Editing an antibody against TfoX

Our starting design is an antibody Fv modelled against competence protein TfoX from Bacteroidota, possibly just one domain of it. Its loops sit across a largely helical surface.

Target: MNQLDESGFIALTRMPNIGITLAEHLHEAGIKNPEEFRSIGSEKAFLRIQALMPDACLSQLYALEGAIQGIRWHSLDHGRKEELRFFYNQLNPSSL

Starting design: VH: EVQLVESGGGLVQPGGSLRLSCAASGFTYRRYRDTWVRQAPGKGLEWIGYIFSSGGRTYYASWAKSRSTISRDTSKNTVYLQMGSLRAEDMAVYYCARTVAPGSDDTFAWGQGTTVTVSS VL: AIRMTQSPSSFSASTGDRVTITCQASESFYSLLSWYQQKPGKAPKLLIYYDDTLASGVPSRFSGSGSGTDFTLTISSLQPEDFATYYCAQDIFYNQPQIVFGGGTKVEIK

Numbering runs sequentially along each chain. The heavy chain meets the target around Glu28 and from Leu52 to Asp55, while the light chain covers the helices carrying target Leu47 and Phe87. All structures and binding effects here are computed, not measured, and may be mistaken.

We begin with heavy-chain p.Arg31His and light-chain p.Phe93Leu. The arginine forms a salt bridge with target Glu28 and touches Met53; the phenylalanine rests on target Ala51. The model says the interface is about as strong as before, so we keep the starting design. Histidine hydrogen-bonds to Glu28, and leucine adds target Leu47. Heavy-chain Arg30 picks up salt bridges to target Glu24 and Glu28, perhaps compensating for the lost one.

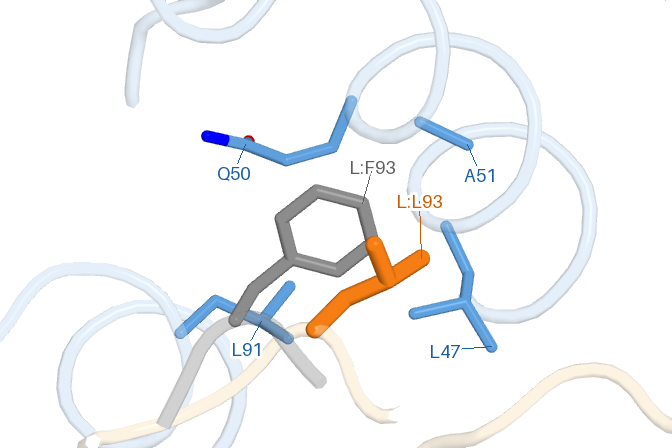
Light-chain p.Phe93Leu near target Leu47 and Ala51, with the old side chain gray, the new one orange and target residues blue. The close-ups each come from a single predicted structure, whose polar contacts are dashed; the text counts only contacts that most of the models share.

Next come heavy-chain p.Ser53Asp and p.Pro102Gly. The serine has no steady contact, and the proline lies against target Ala29 and Gly30. Versus the current lead, this candidate is predicted to bind about equally well, and we leave it. Aspartate finds no partner. Glycine makes a backbone hydrogen bond with target Glu28, but heavy-chain Arg31 loses its salt bridge there, possibly an even trade.

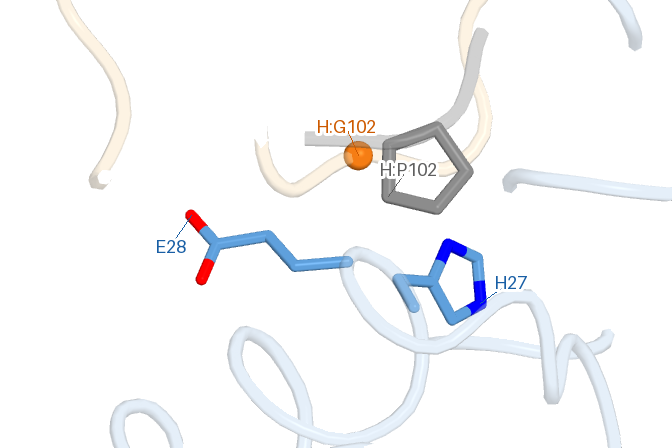
Heavy-chain p.Pro102Gly near target His27 and Glu28, with the old binder laid onto the new pose.

Now take heavy-chain p.Phe52Gln and p.Ala101Lys. The ring sits on target Leu52 and Pro54, the alanine on target Glu28. My guess, following the model, is that the pair weakens binding. Glutamine keeps only Pro54, and lysine merely grazes Glu28. Nonpolar packing seems to be lost with no salt bridge in return.

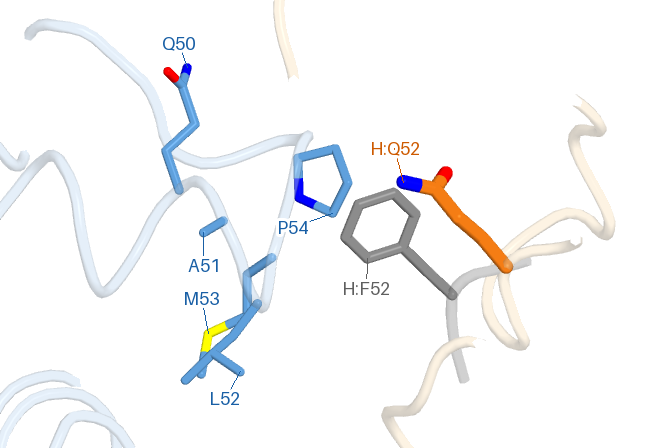
Heavy-chain p.Phe52Gln beside target Leu52 and Pro54.

Another candidate pairs heavy-chain p.Phe52Gln with p.Arg57His, whose arginine touches target Pro54 and forms a salt bridge with Asp55. Relative to the current lead, the predicted interaction is weaker. Glutamine again misses target Leu52, and the shorter, mostly neutral histidine hardly reaches Pro54. Either loss could be responsible.

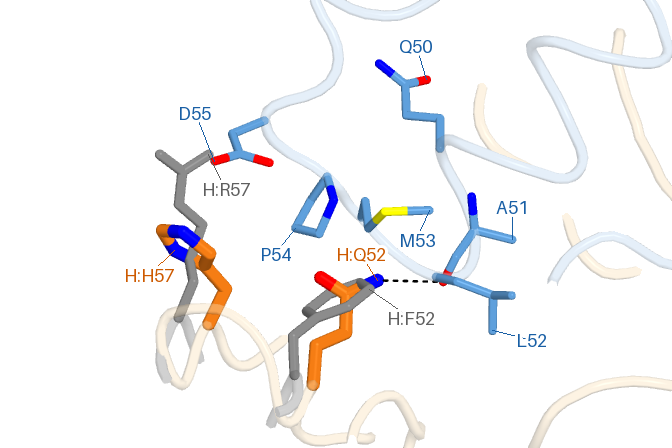
Heavy-chain p.Phe52Gln and p.Arg57His near target Leu52, Pro54 and Asp55.

Heavy-chain p.Phe52Trp enlarges the ring on target Leu52 and Pro54, while light-chain p.Asn95Met replaces a residue skimming target Gln90, Leu91 and Pro93. The model says this weakens the interface. Tryptophan adds target Ala51 and methionine settles on Pro93, but heavy-chain Arg31 and Pro102 lose some packing. The extra bulk may disturb neighbouring loops.

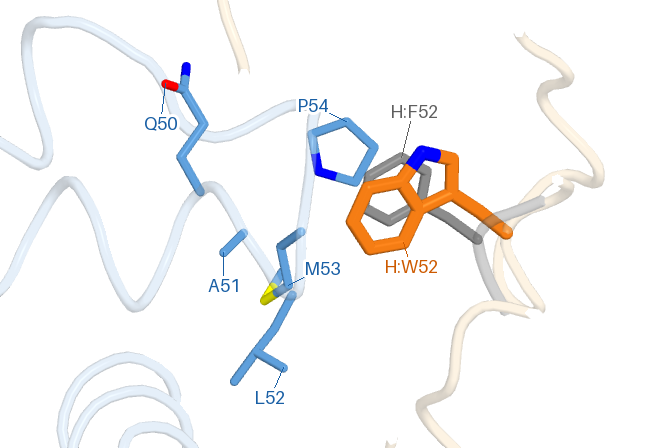
Heavy-chain p.Phe52Trp beside target Ala51, Leu52 and Pro54.

On the light chain, consider p.Phe29Arg and p.Phe93Met. Phe29 has no steady contact, and Phe93 touches target Ala51. The pair is predicted to bind better and becomes the current lead. Arginine forms a salt bridge with target Glu43 and lies against Phe87, while methionine spans target Leu47, Gln50 and Ala51. Putting an idle position to work plausibly helps, though either edit could contribute.

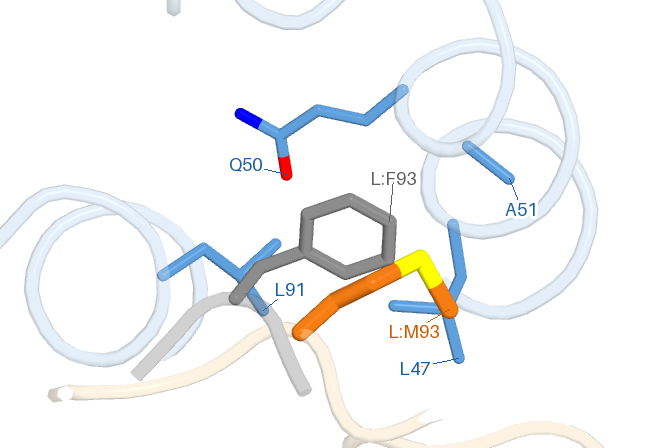
Light-chain p.Phe93Met among target Leu47, Gln50, Ala51 and Leu91.

On this background we try heavy-chain p.Arg31His and p.Phe52Trp, changing the residues that meet target Glu28 and Met53, and Leu52 and Pro54, respectively. Going by the prediction, my guess is weaker binding. Tryptophan hydrogen-bonds to the backbone of target Ala51, while histidine keeps the packing without the salt bridge. That new bond apparently cannot offset the lost charge or added bulk.

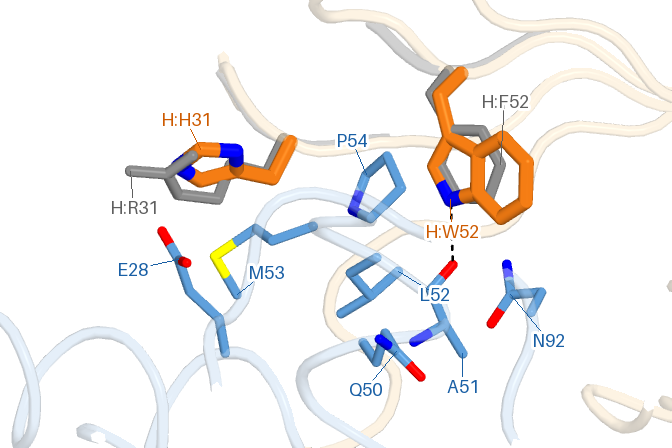
Heavy-chain p.Phe52Trp and p.Arg31His near target Glu28, Ala51, Leu52 and Pro54.

Then come heavy-chain p.Arg57Tyr and light-chain p.Tyr30Glu. In the current lead, the arginine touches target Pro54, and the tyrosine covers target Phe87, Gln90 and Leu91. The modelled interaction becomes far weaker. The new tyrosine rests on target Pro54 and Asp55, but glutamate retains only Phe87. A charge probably suits that largely hydrophobic patch poorly.

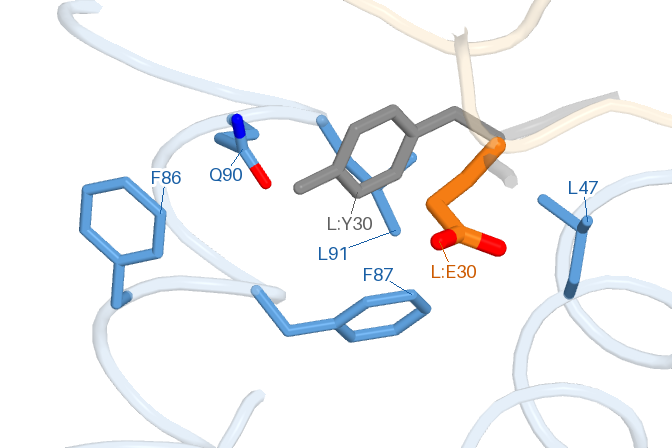
Light-chain p.Tyr30Glu near target Phe87, Gln90 and Leu91.

Light-chain p.Ser31Tyr and p.Asn95Asp change residues whose backbones hydrogen-bond to target Lys44 and Gln90, respectively. The model says the interface is much weaker. Both bonds disappear, leaving only glancing contacts. Side chains may matter here by letting the backbone sit in the right place.

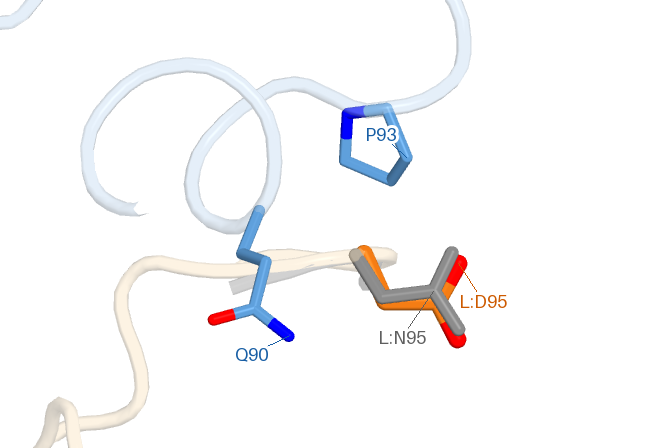
Light-chain p.Asn95Asp near target Gln90 and Pro93.

With heavy-chain p.Arg33Leu and p.Pro102Glu, we replace an arginine brushing target Ala51 and Leu52 and the proline on target Ala29 and Gly30. Versus the current lead, predicted binding is worse. Leucine remains peripheral, and glutamate trades proline's packing for a backbone bond with target Glu28. Glycine made that bond without a net penalty, so the added negative charge is one suspect.

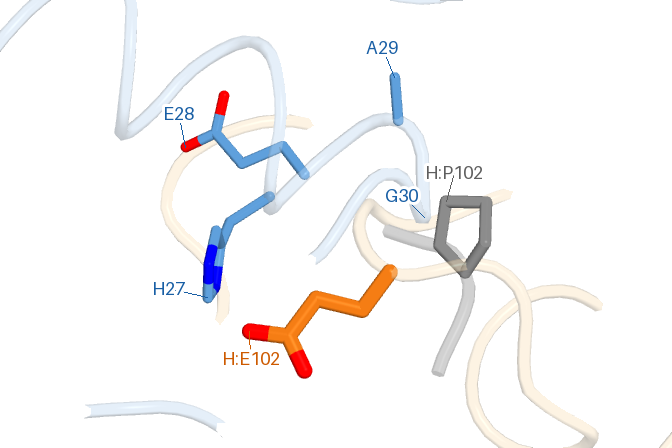
Heavy-chain p.Pro102Glu beside target Glu28, Ala29 and Gly30.

Next are heavy-chain p.Ser104Leu and light-chain p.Met93Phe. The serine has no steady contact; the methionine touches target Leu47, Gln50 and Ala51. My guess from the model is that they strengthen binding, and this becomes the current lead. Leucine packs against target His27 and Glu28, the restored phenylalanine holds Leu47 and Ala51, and light-chain Ser28 gains a backbone bond to target Lys44. Burying fresh surface is a likely benefit, although neither edit is tested alone.

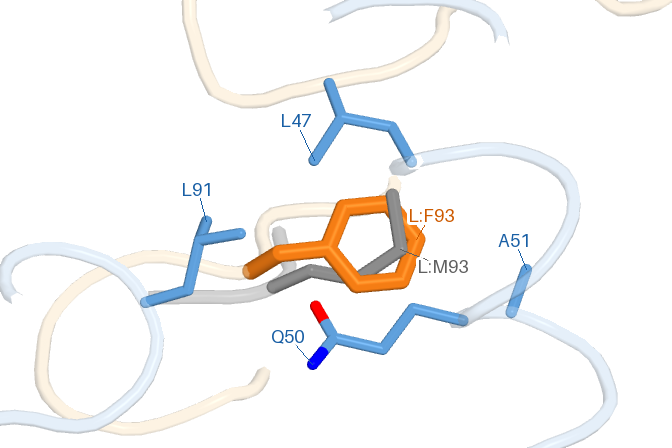
Light-chain p.Met93Phe among target Leu47, Gln50, Ala51 and Leu91.

Heavy-chain p.Asp105Tyr changes a residue with no steady contact, and light-chain p.Tyr30Phe removes the hydroxyl from the ring on target Phe87, Gln90 and Leu91. Relative to the current lead, the predicted interaction is far weaker. The new tyrosine finds no partner, and phenylalanine even adds target Leu47. Heavy-chain Arg57 loses a hydrogen bond to the backbone of target Pro54, but the contacts hardly explain so large a drop.

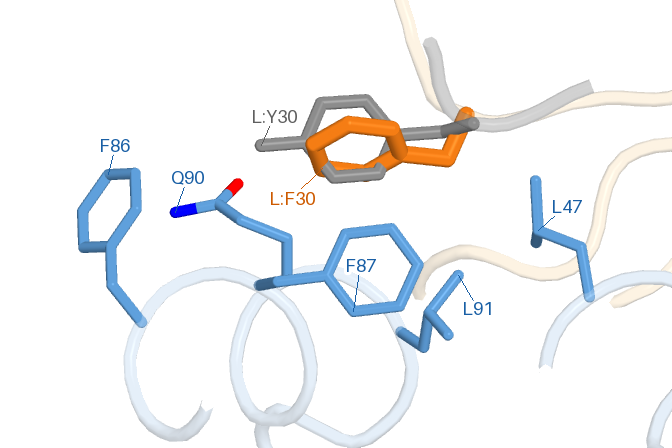
Light-chain p.Tyr30Phe near target Leu47, Phe87, Gln90 and Leu91.

Now consider light-chain p.Leu32Ile and p.Tyr50Trp. Leucine lies on target Leu47 and Arg48, tyrosine on target Ala29 and Arg48. The model says these weaken the interface. Every one of those contacts survives, and tryptophan adds target Gly30, so the cause is unclear; the altered shapes may fit less comfortably.

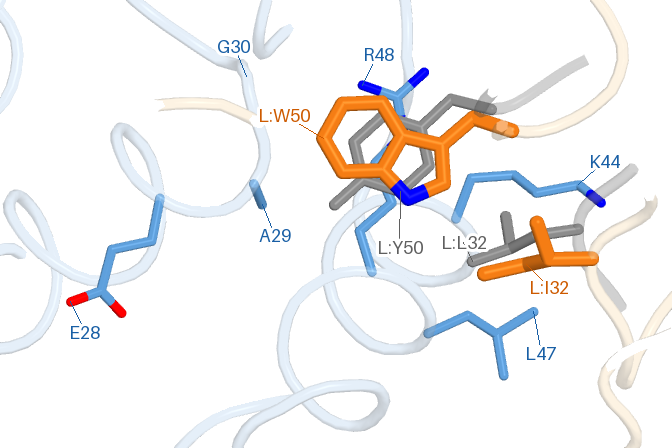
Light-chain p.Tyr50Trp and p.Leu32Ile near target Ala29, Gly30, Leu47 and Arg48.

Heavy-chain p.Phe52Tyr adds a hydroxyl to the ring on target Leu52 and Pro54, and light-chain p.Tyr94Leu replaces a residue grazing target Gln90 and Leu91. Predicted binding is about equal to the current lead's, which we retain. Tyrosine preserves both contacts, and leucine rests on Gln90. Unlike glutamine or tryptophan, tyrosine keeps the original ring shape, which may be what this spot needs.

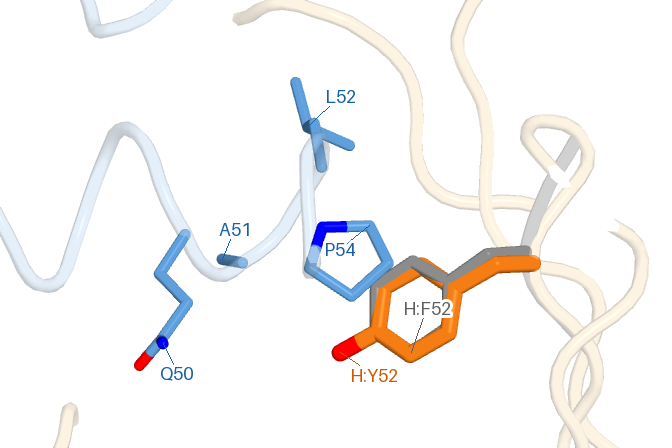
Heavy-chain p.Phe52Tyr beside target Leu52 and Pro54.

We then combine light-chain p.Tyr30Phe and p.Phe93Leu, at the rings covering target Phe87, Gln90 and Leu91, and target Leu47 and Ala51. My model-based guess is that binding weakens. Both replacements keep those partners, yet heavy-chain Arg57 again loses its bond to target Pro54. Since p.Tyr30Phe is common to both cases, the hydroxyl may subtly influence the pose.

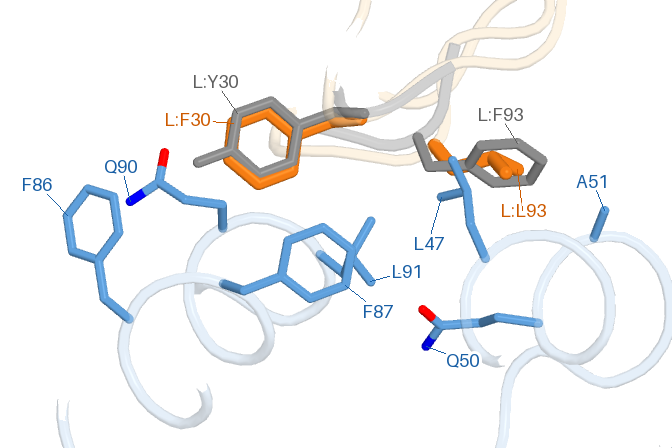
Light-chain p.Tyr30Phe and p.Phe93Leu near target Leu47, Ala51, Phe87 and Leu91.

Light-chain p.Leu32Ile and p.Phe93Asn alter residues that share target Leu47 and also touch Arg48 and Ala51, respectively. The computed interaction becomes much weaker. The model cannot place this candidate reliably, so its contacts are unknown. A small polar amide on a hydrophobic patch is a plausible liability, but isoleucine may contribute too.

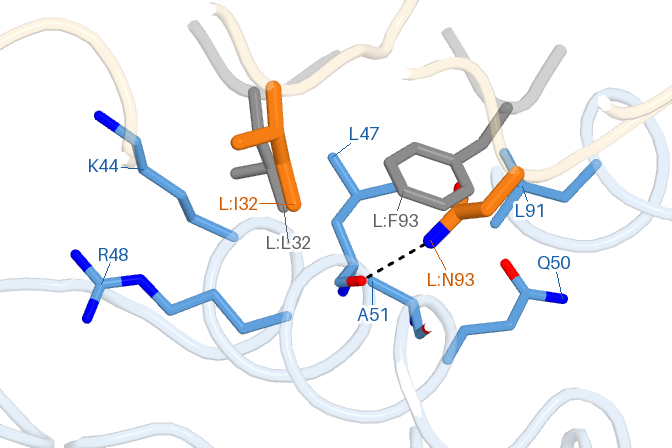
Light-chain p.Phe93Asn and p.Leu32Ile near target Leu47, Arg48 and Ala51.

Take heavy-chain p.Arg57Ile and p.Ala101Ile. The arginine hydrogen-bonds to the backbone of target Pro54 and pairs with Asp55; the alanine touches target Glu28. The model says the interface weakens greatly. Ile57 keeps only packing against Pro54. Ile101 adds target Leu52, but heavy-chain Leu104 loses Glu28. Lost polar bonds and crowding could both be involved.

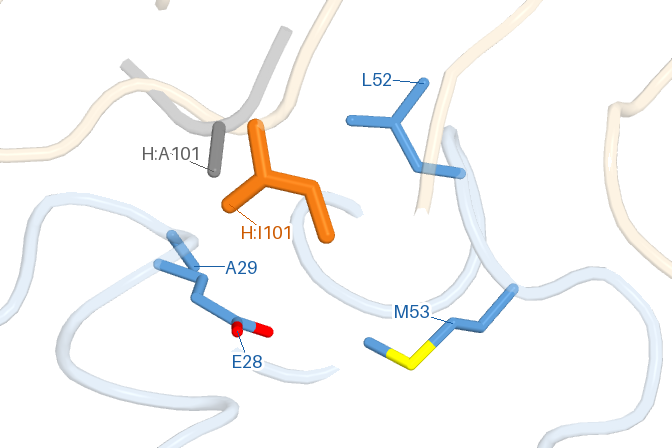
Heavy-chain p.Ala101Ile near target Glu28 and Leu52.

Heavy-chain p.Arg31Met comes with light-chain p.Phe93Met. The arginine now hydrogen-bonds to target His25 besides engaging Glu28 and Met53, and the phenylalanine covers target Leu47 and Ala51. Versus the current lead, predicted binding is far worse, and no trustworthy pose emerges. Met93 served in an earlier lead, so I suspect the loss of arginine's polar bonds.

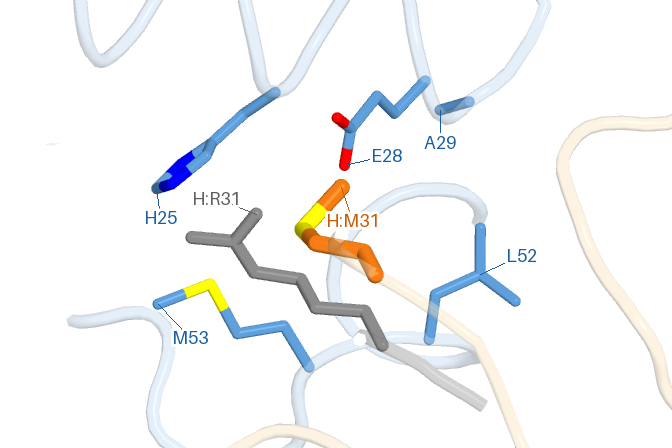
Heavy-chain p.Arg31Met near target His25, Glu28 and Met53.

The best design overall therefore differs from the start only by light-chain p.Phe29Arg and heavy-chain p.Ser104Leu. It is predicted to bind far better than the start, with a confidently modelled interface.

Final design: VH: EVQLVESGGGLVQPGGSLRLSCAASGFTYRRYRDTWVRQAPGKGLEWIGYIFSSGGRTYYASWAKSRSTISRDTSKNTVYLQMGSLRAEDMAVYYCARTVAPGLDDTFAWGQGTTVTVSS VL: AIRMTQSPSSFSASTGDRVTITCQASESRYSLLSWYQQKPGKAPKLLIYYDDTLASGVPSRFSGSGSGTDFTLTISSLQPEDFATYYCAQDIFYNQPQIVFGGGTKVEIK

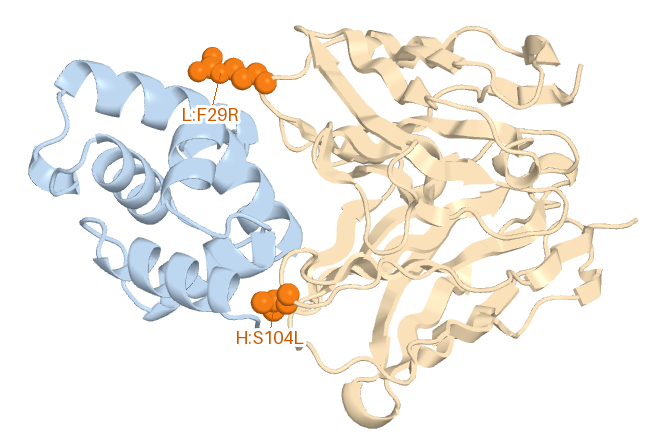
The final complex, with the target pale blue, the binder pale orange and side chains that differ from the start as orange spheres.

So what does this target want? With the caution that edits came in pairs, the predictions favor arginines facing its acidic residues: heavy-chain Arg31 at Glu28, heavy-chain Arg57 at Asp55 and light-chain Arg29 at Glu43. Between them they favor well-fitted nonpolar surfaces. On the heavy chain, that means phenylalanine or tyrosine at 52, a small residue at 101 and leucine at 104. On the light chain, it means Tyr30 over target Phe87 and Leu91, Leu32 and Tyr50 around target Arg48, and a hydrophobic residue at 93, with Ser31 and Asn95 preserving their backbone bonds.

The predictions argue against making those arginines nonpolar, putting polar groups in place of the packing rings, or enlarging residues that already fit. Extra contacts alone often bring no predicted gain, and both lasting edits engage positions that previously had no steady contact.